# Mutating a minibinder against YtrA

The target is YtrA, a transcriptional repressor of the helix-turn-helix type.

Target sequence: MLIRIDADSARPLFEQVAASVRTDILTGRLVPGDRLPAAREVAEALEINLHTVLRAYQQLRDEGLIDLRRGRGAVVSASATPLAELSHDISALVTRAASLGLSASTLAALIKETDA

Starting binder, 94 residues: SRLAKVFDEQIEFVRRKGKGRVTKEEQIEIYRKLKEAGASEASLRNLKRTEIFAPVPAEPYLRALETLKEAEAKGKAESLWVVVVTIINQNPPQ

In silico complex, binder last:
């Protein structure tokens, strides 16, 4: 698993940690049943606060990508498989939007305005 | 530059491992070669973080080297934190 943080980014640290893990799950580098390191180990290795990594793990849980269990750590959820399939559809949509001249900002606005 | 060439040599070495792993001994050697080529202290700290978790999968380690090379070329190594972590059951049987 690769974790990348850019201190110059406007994105919060916890969001960058979550994005690193999410990318590896959604691209199939991490699969259901894979165990993530304990949040404390990641925080120590990156030299960042434990609460930053815990918050990233909580966000990934809320997105259905990992399961968190007291005393069991973080495990990639079975729910991650359909989300990785959705990620492929999103890539196709972004490519088509670019071919039609839609900006990334306009596409994001259209997505937000669409009823699920 | 000499640093960029040494990065490319290490990237190619790791790429040839395919789905293999990068051992601690191999990471120590990569560290040594990049240090001798003038890699920044920031890049060297990022490499050292990953040695704790060795052996690590070659693919994410390759991406880490590419990220560090780019950051060095752009003068942005000081703002970058990178680690490759081997998890307990990475790629378990389904």
């Amino acid at each position: 698993m690769l974790i990348r943080i850019d201190a110059d980014s406007a994105r919060p640290l916890f969001e960058q940690v979550a994005a690193s893990v999410r990318t590896d799950i959604l691209t199939g580098r991490l699969v259901p049943g894979d165990r993530l390191p304990a949040a404390r180990e990641v925080a120590e290795a990156l030299e960042i606060n434990l609460h930053t990594v815990l918050r990233a793990y909580q966000q990934l849980r809320d997105e259905g990508l990992i399961d968190l269990r007291r005393g069991r750590g973080a495990v990639v959820s079975a729910s991650a498989t359909p989300l990785a399939e959705l990620s492929h559809d999103i890539s196709a949509l972004v490519t088509r939007a670019a071919s039609l001249g839609l900006s990334a900002s306009t596409l994001a606005a259209l997505i937000k305005e669409t009823d699920a | 530059s000499r640093l960029a060439k040494v990065f490319d040599e290490q990237i190619e070495f790791v790429r040839r491992k395919g789905k293999g792993r990068v051992t601690k001994e191999e990471q120590i050697e990569i560290y040594r070669k990049l240090k001798e080529a003038g890699a920044s202290e920031a890049s060297l700290r990022n490499l050292k973080r990953t040695e704790i978790f060795a052996p690590v999968p070659a693919e994410p380690y390759l991406r880490a080297l590419e990220t560090l090379k780019e950051a060095e070329a752009k003068g942005k190594a000081e703002s970058l934190w990178v680690v490759v972590v081997t998890i307990i059951n990475q790629n378990p049987p389904q």

The site comprises the target's N-terminal strand, Met1 to Asp6, and nearby loops and helices. These present hydrophobic residues such as Pro37, Val42 and Leu46 alongside charged ones such as Asp24, Arg29 and Glu47. The starting binder pairs its own strand with the target's and adds contacts from helices and loops.

Every structure and binding effect described here is computed, not measured. Each step mutates the incumbent, the best binder so far, and is compared with it.

## Step 1: Glu59→Asp

What happens to predicted affinity when Glu59→Asp is introduced into the binder?

Prediction: Affinity holds steady. Glu59, in the binder's fourth helix, forms a salt bridge with target Arg29. Aspartate keeps the charge but is shorter and hardly reaches the arginine, which suggests that the bridge contributes little. The starting design remains the incumbent.

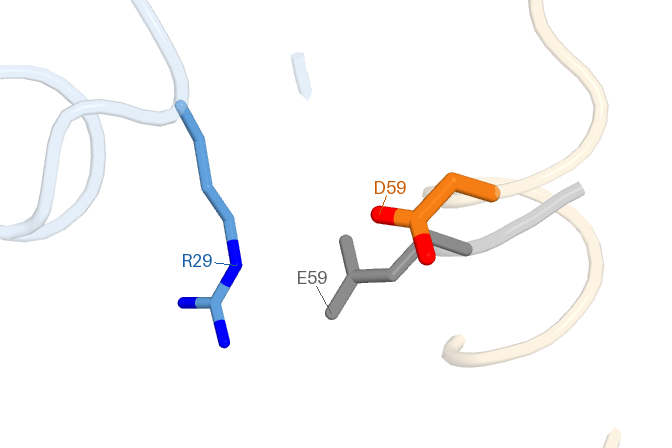
Glu59→Asp is shown with the old side chain in gray, the new one in orange and target Arg29 in blue. Throughout, dashed lines are the polar contacts of just the one model drawn; a bond that most other predictions lack is treated as absent in the text.

## Step 2: Glu59→Arg + Val84→Leu + Pro92→Gln

Is the Glu59→Arg + Val84→Leu + Pro92→Gln variant expected to bind worse than the incumbent?

Prediction: Yes, far worse, and it is discarded. In the incumbent, Glu59 pairs with target Arg29, strand residue Val84 grazes target Met1 and Leu2, and loop residue Pro92 has no lasting contact. The variant cannot be placed reliably on the target. Charge repulsion at binder position 59 or crowding at 84 is plausible, but this step cannot separate the mutations.

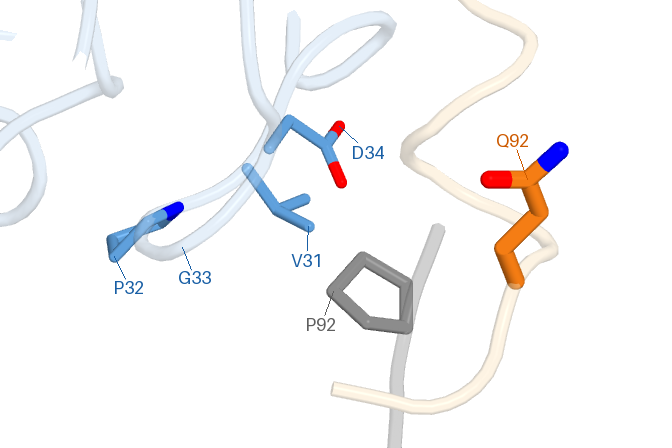
Pro92→Gln appears near target Val31, Pro32, Gly33 and Asp34, with the variant laid onto the earlier design's pose.

## Step 3: Pro60→Trp

Does Pro60→Trp sacrifice computed binding strength?

Prediction: No, strength is preserved. Pro60, in the binder's fourth helix, only brushes target Met1 and Leu2. Tryptophan's broad ring rests against both, as well as target Asp24, Arg29 and Leu30, while binder Glu59 loses its salt bridge. The added contact brings no net benefit, so the incumbent stays.

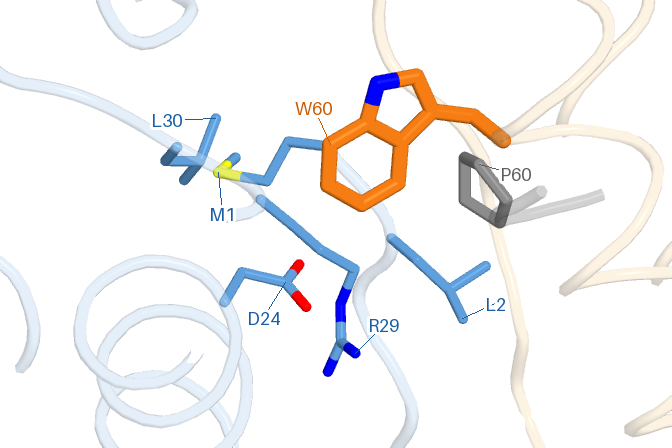
Pro60→Trp is shown with target Met1, Leu2, Asp24, Arg29 and Leu30.

## Step 4: Pro92→Gln

What would you expect Pro92→Gln to do to binding strength, if anything?

Prediction: Probably nothing. Neither residue at this binder loop position holds a steady contact with the target, although binder Val83 now meets target Ile3. The mutation is not kept, and it seems unlikely to have caused the loss in step 2 by itself.

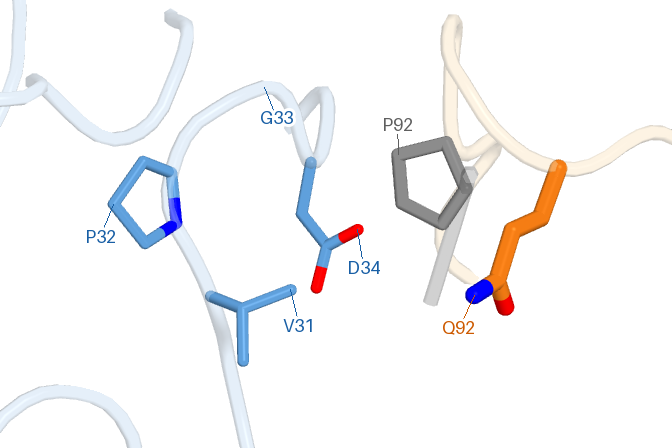
Pro92→Gln is shown with target Val31, Pro32, Gly33 and Asp34.

## Step 5: Asn91→Arg

Would Asn91→Arg strengthen the binder's modelled grip on the target?

Prediction: No, binding stays roughly where it was. Arginine offers length and a positive charge, but in this binder loop it finds no steady target partner, and neither does asparagine. Binder Val83 again picks up target Ile3. The incumbent is unchanged.

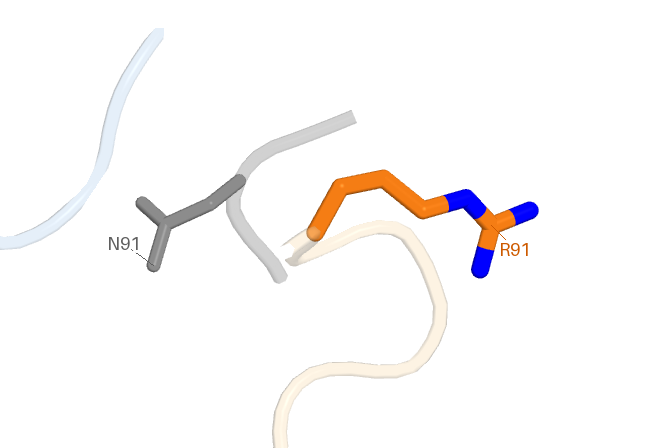
Asn91→Arg is shown with the old binder laid onto the new pose and no target residue close enough to draw.

## Step 6: Arg49→Tyr

How does predicted affinity respond to Arg49→Tyr?

Prediction: Affinity falls. From the binder's third helix, Arg49 hydrogen-bonds to the backbone of target Ala45 and forms a salt bridge with target Glu47. Uncharged tyrosine keeps neither interaction, which probably explains the drop despite a new contact between binder Val82 and target Leu2. Arginine stays.

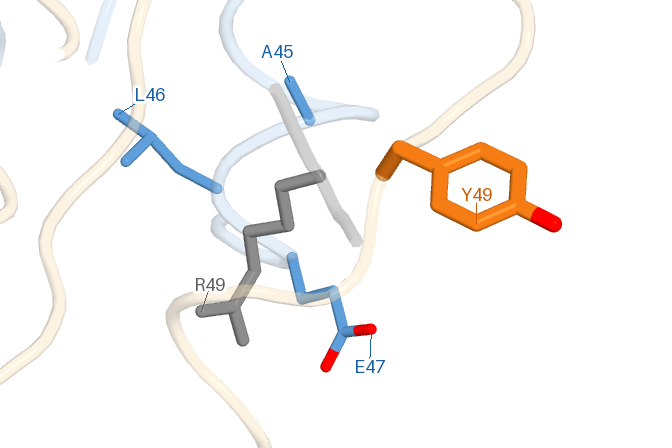
Arg49→Tyr is shown with target Ala45, Leu46 and Glu47.

## Step 7: Pro60→Ser

Is the Pro60→Ser variant predicted to bind worse than the incumbent?

Prediction: No, it is equivalent. Like proline, the small serine makes only glancing contact with target Met1 and Leu2. Binder Val82 gains contact with target Leu2, while binder Glu59 loses its bridge to target Arg29. Proline appears dispensable here, but serine offers no advantage and is not adopted.

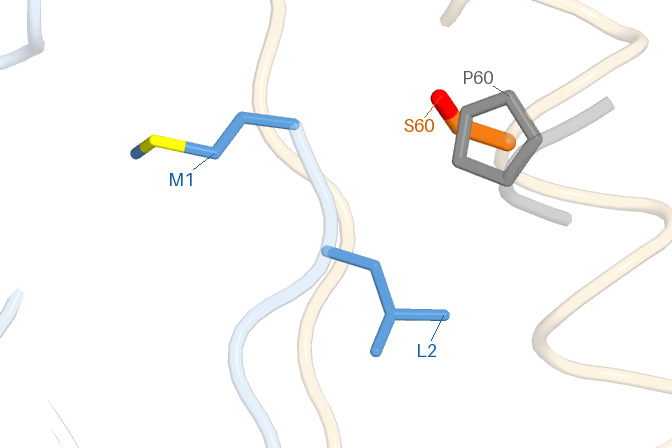
Pro60→Ser is shown beside target Met1 and Leu2.

## Step 8: Leu80→Asp

Does Leu80→Asp sacrifice predicted binding strength?

Prediction: Yes, strength is lost. Leu80 begins the binder's strand and lies against target Arg4. Aspartate might seem a natural partner for arginine, yet the variant has no dependable bound structure. It may lose nonpolar contact, suit the strand poorly or be repelled by target Asp6 and Asp8. Leucine is retained.

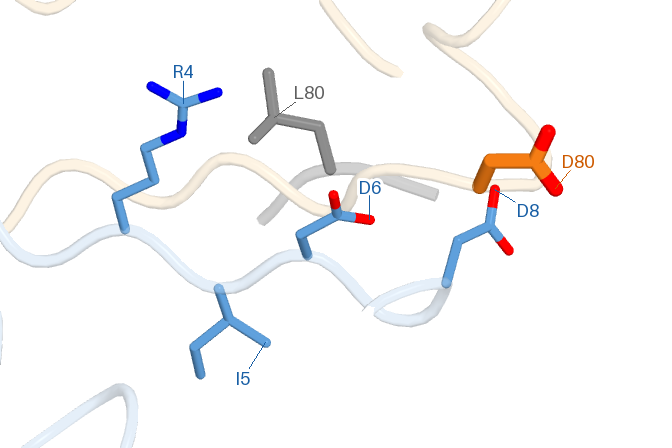
Leu80→Asp appears with target Arg4, Ile5, Asp6 and Asp8, with the variant laid onto the earlier design's pose.

## Step 9: Val84→Met

What effect, if any, would you expect Val84→Met to have on binding?

Prediction: It probably weakens binding greatly. Binder Val84 only skims target Met1 and Leu2, and the methionine variant's placement is uncertain, so the contacts do not explain the loss. A compact, beta-branched residue may be needed to seat the strand, which would also fit the leucine in step 2. Valine stays.

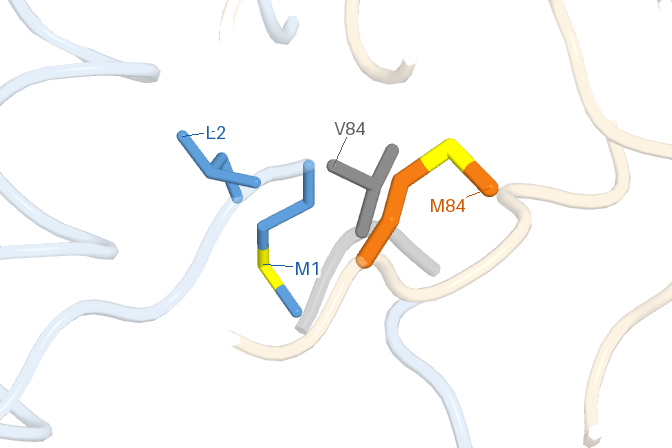
Val84→Met is shown beside target Met1 and Leu2.

## Step 10: Pro60→Leu + Ala64→Arg + Ile88→Glu

Would Pro60→Leu + Ala64→Arg + Ile88→Glu strengthen the modelled grip?

Prediction: No, it weakens the grip. In the incumbent, helix residues Pro60 and Ala64 lightly touch the start of the target strand, and loop residue Ile88 grazes target Arg35. The variant yields no trustworthy arrangement. Placing charges at two nonpolar positions may be costly, but no single mutation can be blamed. None is kept.

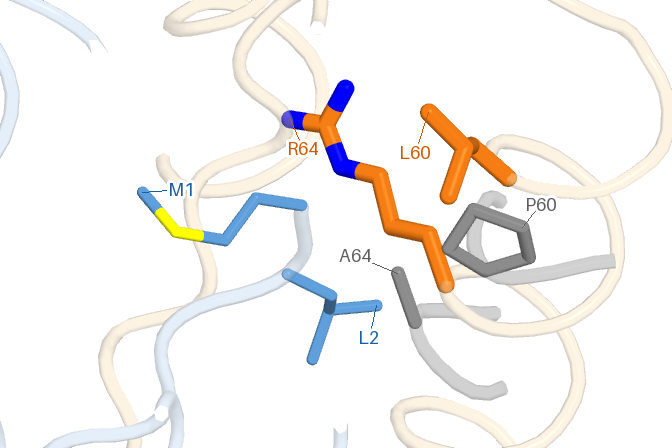
Pro60→Leu + Ala64→Arg is shown with target Met1 and Leu2.

## Step 11: Trp81→Ala

What happens to computed affinity when the binder takes Trp81→Ala?

Prediction: Affinity rises sharply. Binder Trp81 makes a backbone hydrogen bond with target Ile5 and leans on target Leu46. Alanine keeps the bond and sits against Ile5 instead, while binder Asn89 gains a hydrogen bond to target Asp34. The bulky ring probably hinders the two strands from settling together. This variant becomes the incumbent.

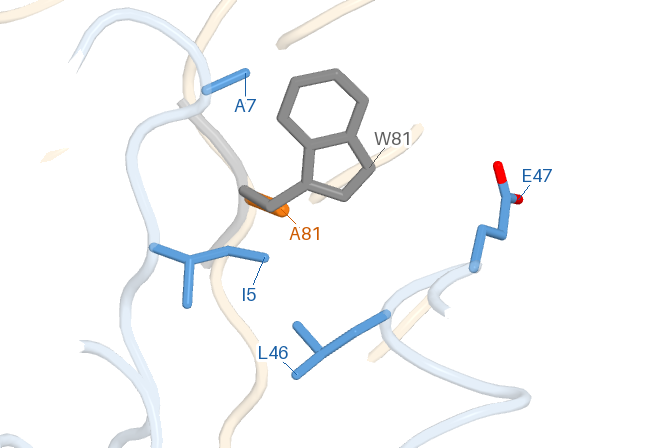
Trp81→Ala is shown with target Ile5, Ala7, Leu46 and Glu47.

## Step 12: Ala64→Phe + Ser79→Ile + Leu80→Trp

Is the Ala64→Phe + Ser79→Ile + Leu80→Trp variant expected to bind worse than the incumbent?

Prediction: Yes, much worse. Binder loop residue Ser79 hydrogen-bonds to target Asp6 and the Ala7 backbone and touches Asp8; isoleucine loses these interactions. Binder Phe64 now rests on target Leu2, position 80 trades target Arg4 for Asp6, and binder Ile87 leaves target Arg35. Losing the polar anchor is a plausible cause, though it is not tested alone. The variant is dropped.

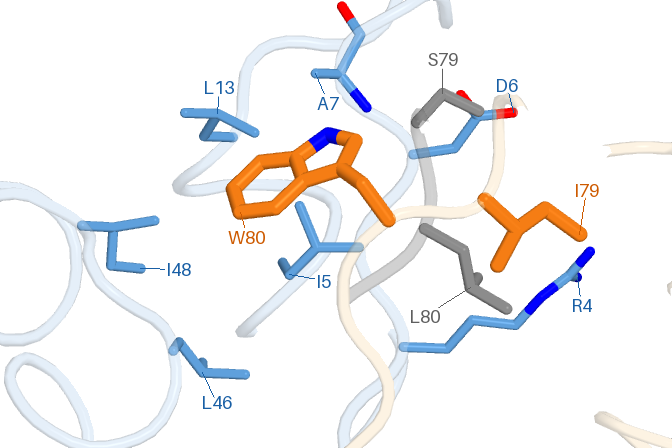
Ser79→Ile + Leu80→Trp is shown with target residues including Arg4, Ile5, Asp6 and Ala7.

## Step 13: Pro60→Asp

Does Pro60→Asp sacrifice modelled binding strength?

Prediction: No, strength improves. Where proline makes only slight contact, binder Asp60 lies against target Met1 and hydrogen-bonds to its backbone. A carboxylate suits the hydrogen-bond donors at a chain's amino end, and this apparently outweighs the like charge of nearby target Asp24. Neither tryptophan nor serine makes that bond in the earlier steps. Asp60 joins Ala81 in the incumbent.

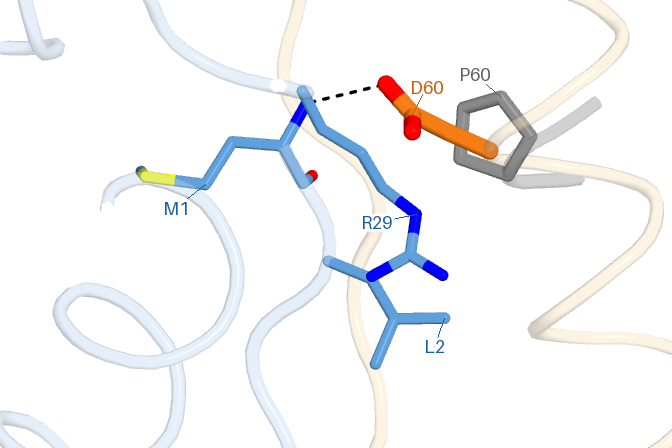
Pro60→Asp is shown with target Met1, Leu2 and Arg29.

## Step 14: Val83→Trp

What would you expect Val83→Trp to do to binding strength?

Prediction: Probably nothing. Binder Val83 pairs its backbone with target Ile3 and touches Leu46. Tryptophan keeps both interactions and spreads over target Ile3, Pro37, Val42 and Ala45, and the following binder loop gains contacts too. However, binder Arg49 loses its bridge to target Glu47, and binder Val82 leaves target Leu2 and Arg4. Gains and losses may cancel, and the incumbent stands.

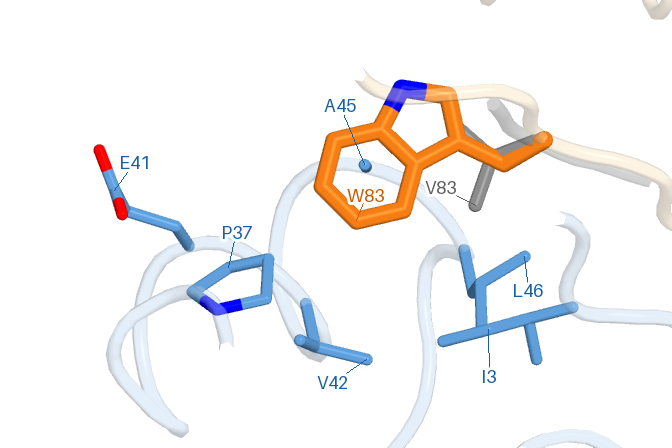
Val83→Trp is shown with target Ile3, Pro37, Glu41, Val42, Ala45 and Leu46.

## Step 15: Val84→Ile + Ile88→Asn + Gln90→Trp

Would Val84→Ile + Ile88→Asn + Gln90→Trp tighten the predicted grip?

Prediction: No, it loosens the grip. Binder position 84 contacts target Leu2 with either side chain. In the binder's loop, Asn88 loses the backbone hydrogen bond that Ile88 makes with target Arg35, and Trp90 gives up glutamine's faint contacts. Binder Arg49 also stops resting on target Ala45. A less secure loop may be responsible, though the mutations are not separated. None is carried forward.

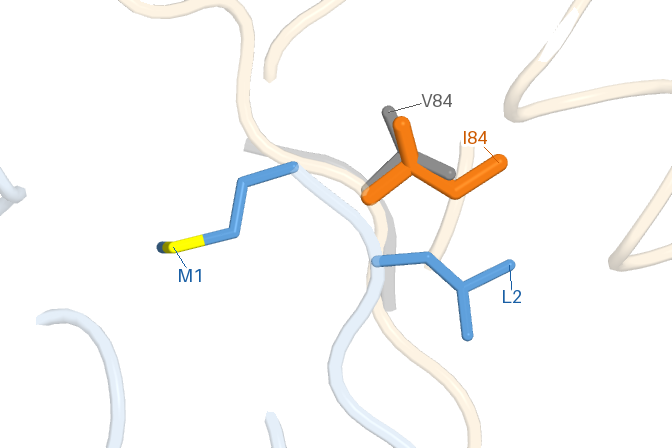
Val84→Ile is shown beside target Met1 and Leu2.

## Step 16: Val85→Ile + Ile87→Pro + Asn91→Arg

What happens to predicted affinity with Val85→Ile + Ile87→Pro + Asn91→Arg?

Prediction: Affinity rises, and all three mutations enter the incumbent. On the binder's strand, the larger Ile85 keeps the backbone bond to target Met1 and the contact with Pro37, and also reaches Val42. Binder Pro87 retains target Leu30 but gives up Met1, Asp34 and Arg35, while binder Ile88 settles against target Arg35 and Leu36. Binder Arg91 forms a salt bridge with target Glu41, where asparagine has no partner.

The same arginine finds no contact in step 5, so its surroundings seem to matter. Proline may shape the loop to bring it within reach, but the credit belongs to the combination.

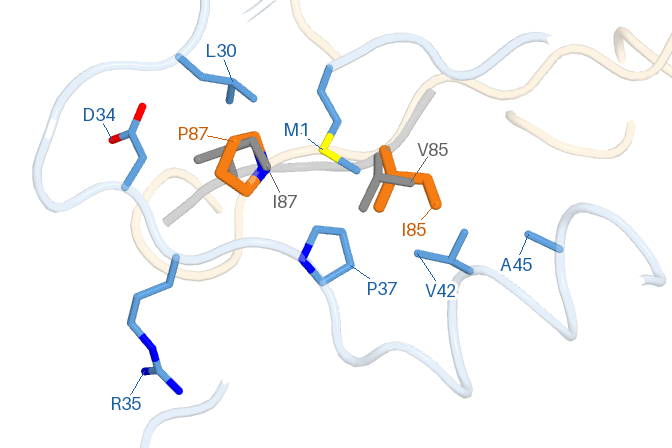
Val85→Ile + Ile87→Pro is shown with target residues including Met1, Leu30, Pro37 and Val42.

## Step 17: Ile88→Leu

Is the Ile88→Leu variant computed to bind worse than the incumbent?

Prediction: No, it is equivalent. Both binder residues make the backbone bond to target Arg35 and lie along Arg35, Leu36 and Pro37. Binder Asn89 adds a contact with target Arg35. This loop position seems to accept either hydrophobic shape, and isoleucine stays.

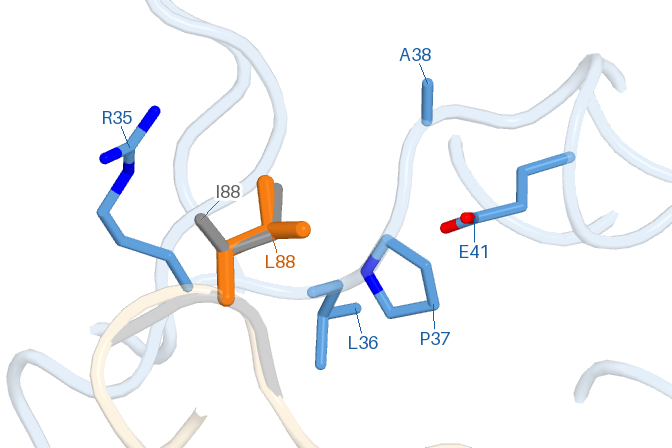
Ile88→Leu is shown with target Arg35, Leu36, Pro37, Ala38 and Glu41.

## Step 18: Ala81→Val

Does Ala81→Val give up any predicted binding strength?

Prediction: No, strength is preserved. Valine keeps the binder's backbone bond and side-chain contact with target Ile5 and also reaches target Leu46. Touching Leu46 is therefore unlikely to be tryptophan's problem at this position; bulk is the likelier one. Alanine is retained.

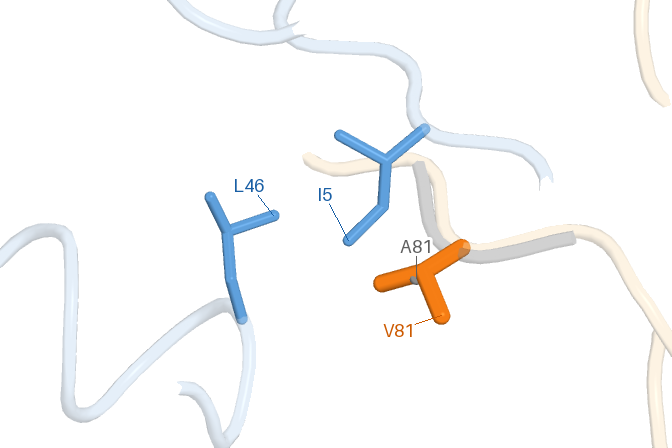
Ala81→Val is shown with target Ile5 and Leu46.

## Step 19: Leu80→Val + Val83→Met + Asn89→Trp

What would you expect Leu80→Val + Val83→Met + Asn89→Trp to do to binding, if anything?

Prediction: Probably weaken it severely. Binder Asn89 hydrogen-bonds to target Asp34 and the Arg35 backbone, whereas tryptophan merely brushes that loop. On the binder's strand, Val80 meets target Asp6 where leucine grazes Ile5, and Met83 adds target Val42. Binder Arg49 regains packing against target Ala45, but binder Val84, Ile85 and Ile88 lose target Leu2, Val42 and Leu36, respectively. The lost bonds and looser packing may both matter, and no mutation is isolated. The incumbent stays.

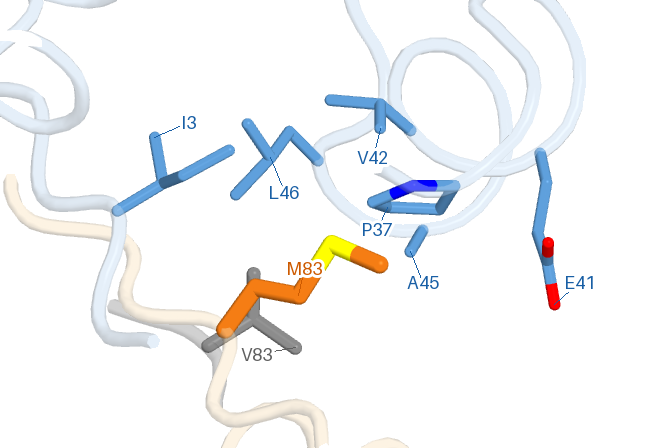
Val83→Met is shown with target Ile3, Pro37, Glu41, Val42, Ala45 and Leu46.

## What this target wants from a binder

The best design is the variant from step 16, predicted to bind far better than the start. It carries Pro60→Asp + Trp81→Ala + Val85→Ile + Ile87→Pro + Asn91→Arg.

Final binder: SRLAKVFDEQIEFVRRKGKGRVTKEEQIEIYRKLKEAGASEASLRNLKRTEIFAPVPAEDYLRALETLKEAEAKGKAESLAVVVITPINQRPPQ

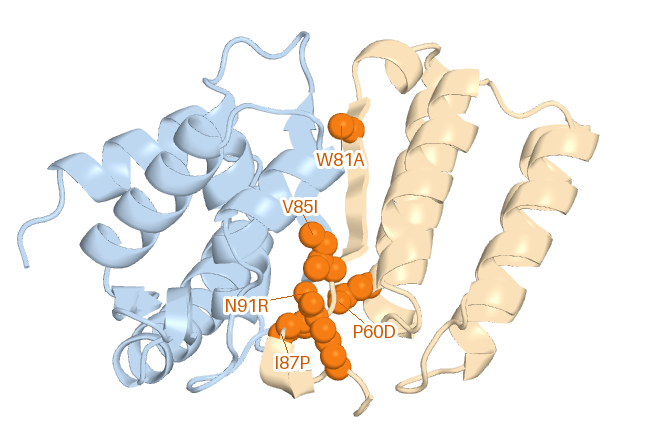
The final complex shows the target in pale blue and the binder in pale orange, with side chains that differ from the start as orange spheres.

The predictions favor a binder strand whose positions 81, 83 and 85 pair with the backbones of target Ile5, Ile3 and Met1. Binder position 81 does best with a small residue, alanine or valine. Position 83 accepts valine or tryptophan, and 85 takes a branched hydrophobic residue against target Pro37.

Around the strand, they favor polar anchors: binder Arg49 for target Ala45 and Glu47, Asp60 for the target Met1 backbone, Ser79 for target Asp6, and Asn89 for target Asp34 and Arg35. The evidence for Ser79 and Asn89 comes only from combined mutations. Binder position 88 suits isoleucine or leucine, while Ile85, Pro87 and Arg91 are favored as a set.

In the binder, the predictions argue against tryptophan at 81, aspartate at 80, tyrosine at 49 and methionine at 84, where every variant lacking valine fares worse. Extra contact from tryptophan at 60 or 83 brings no predicted gain.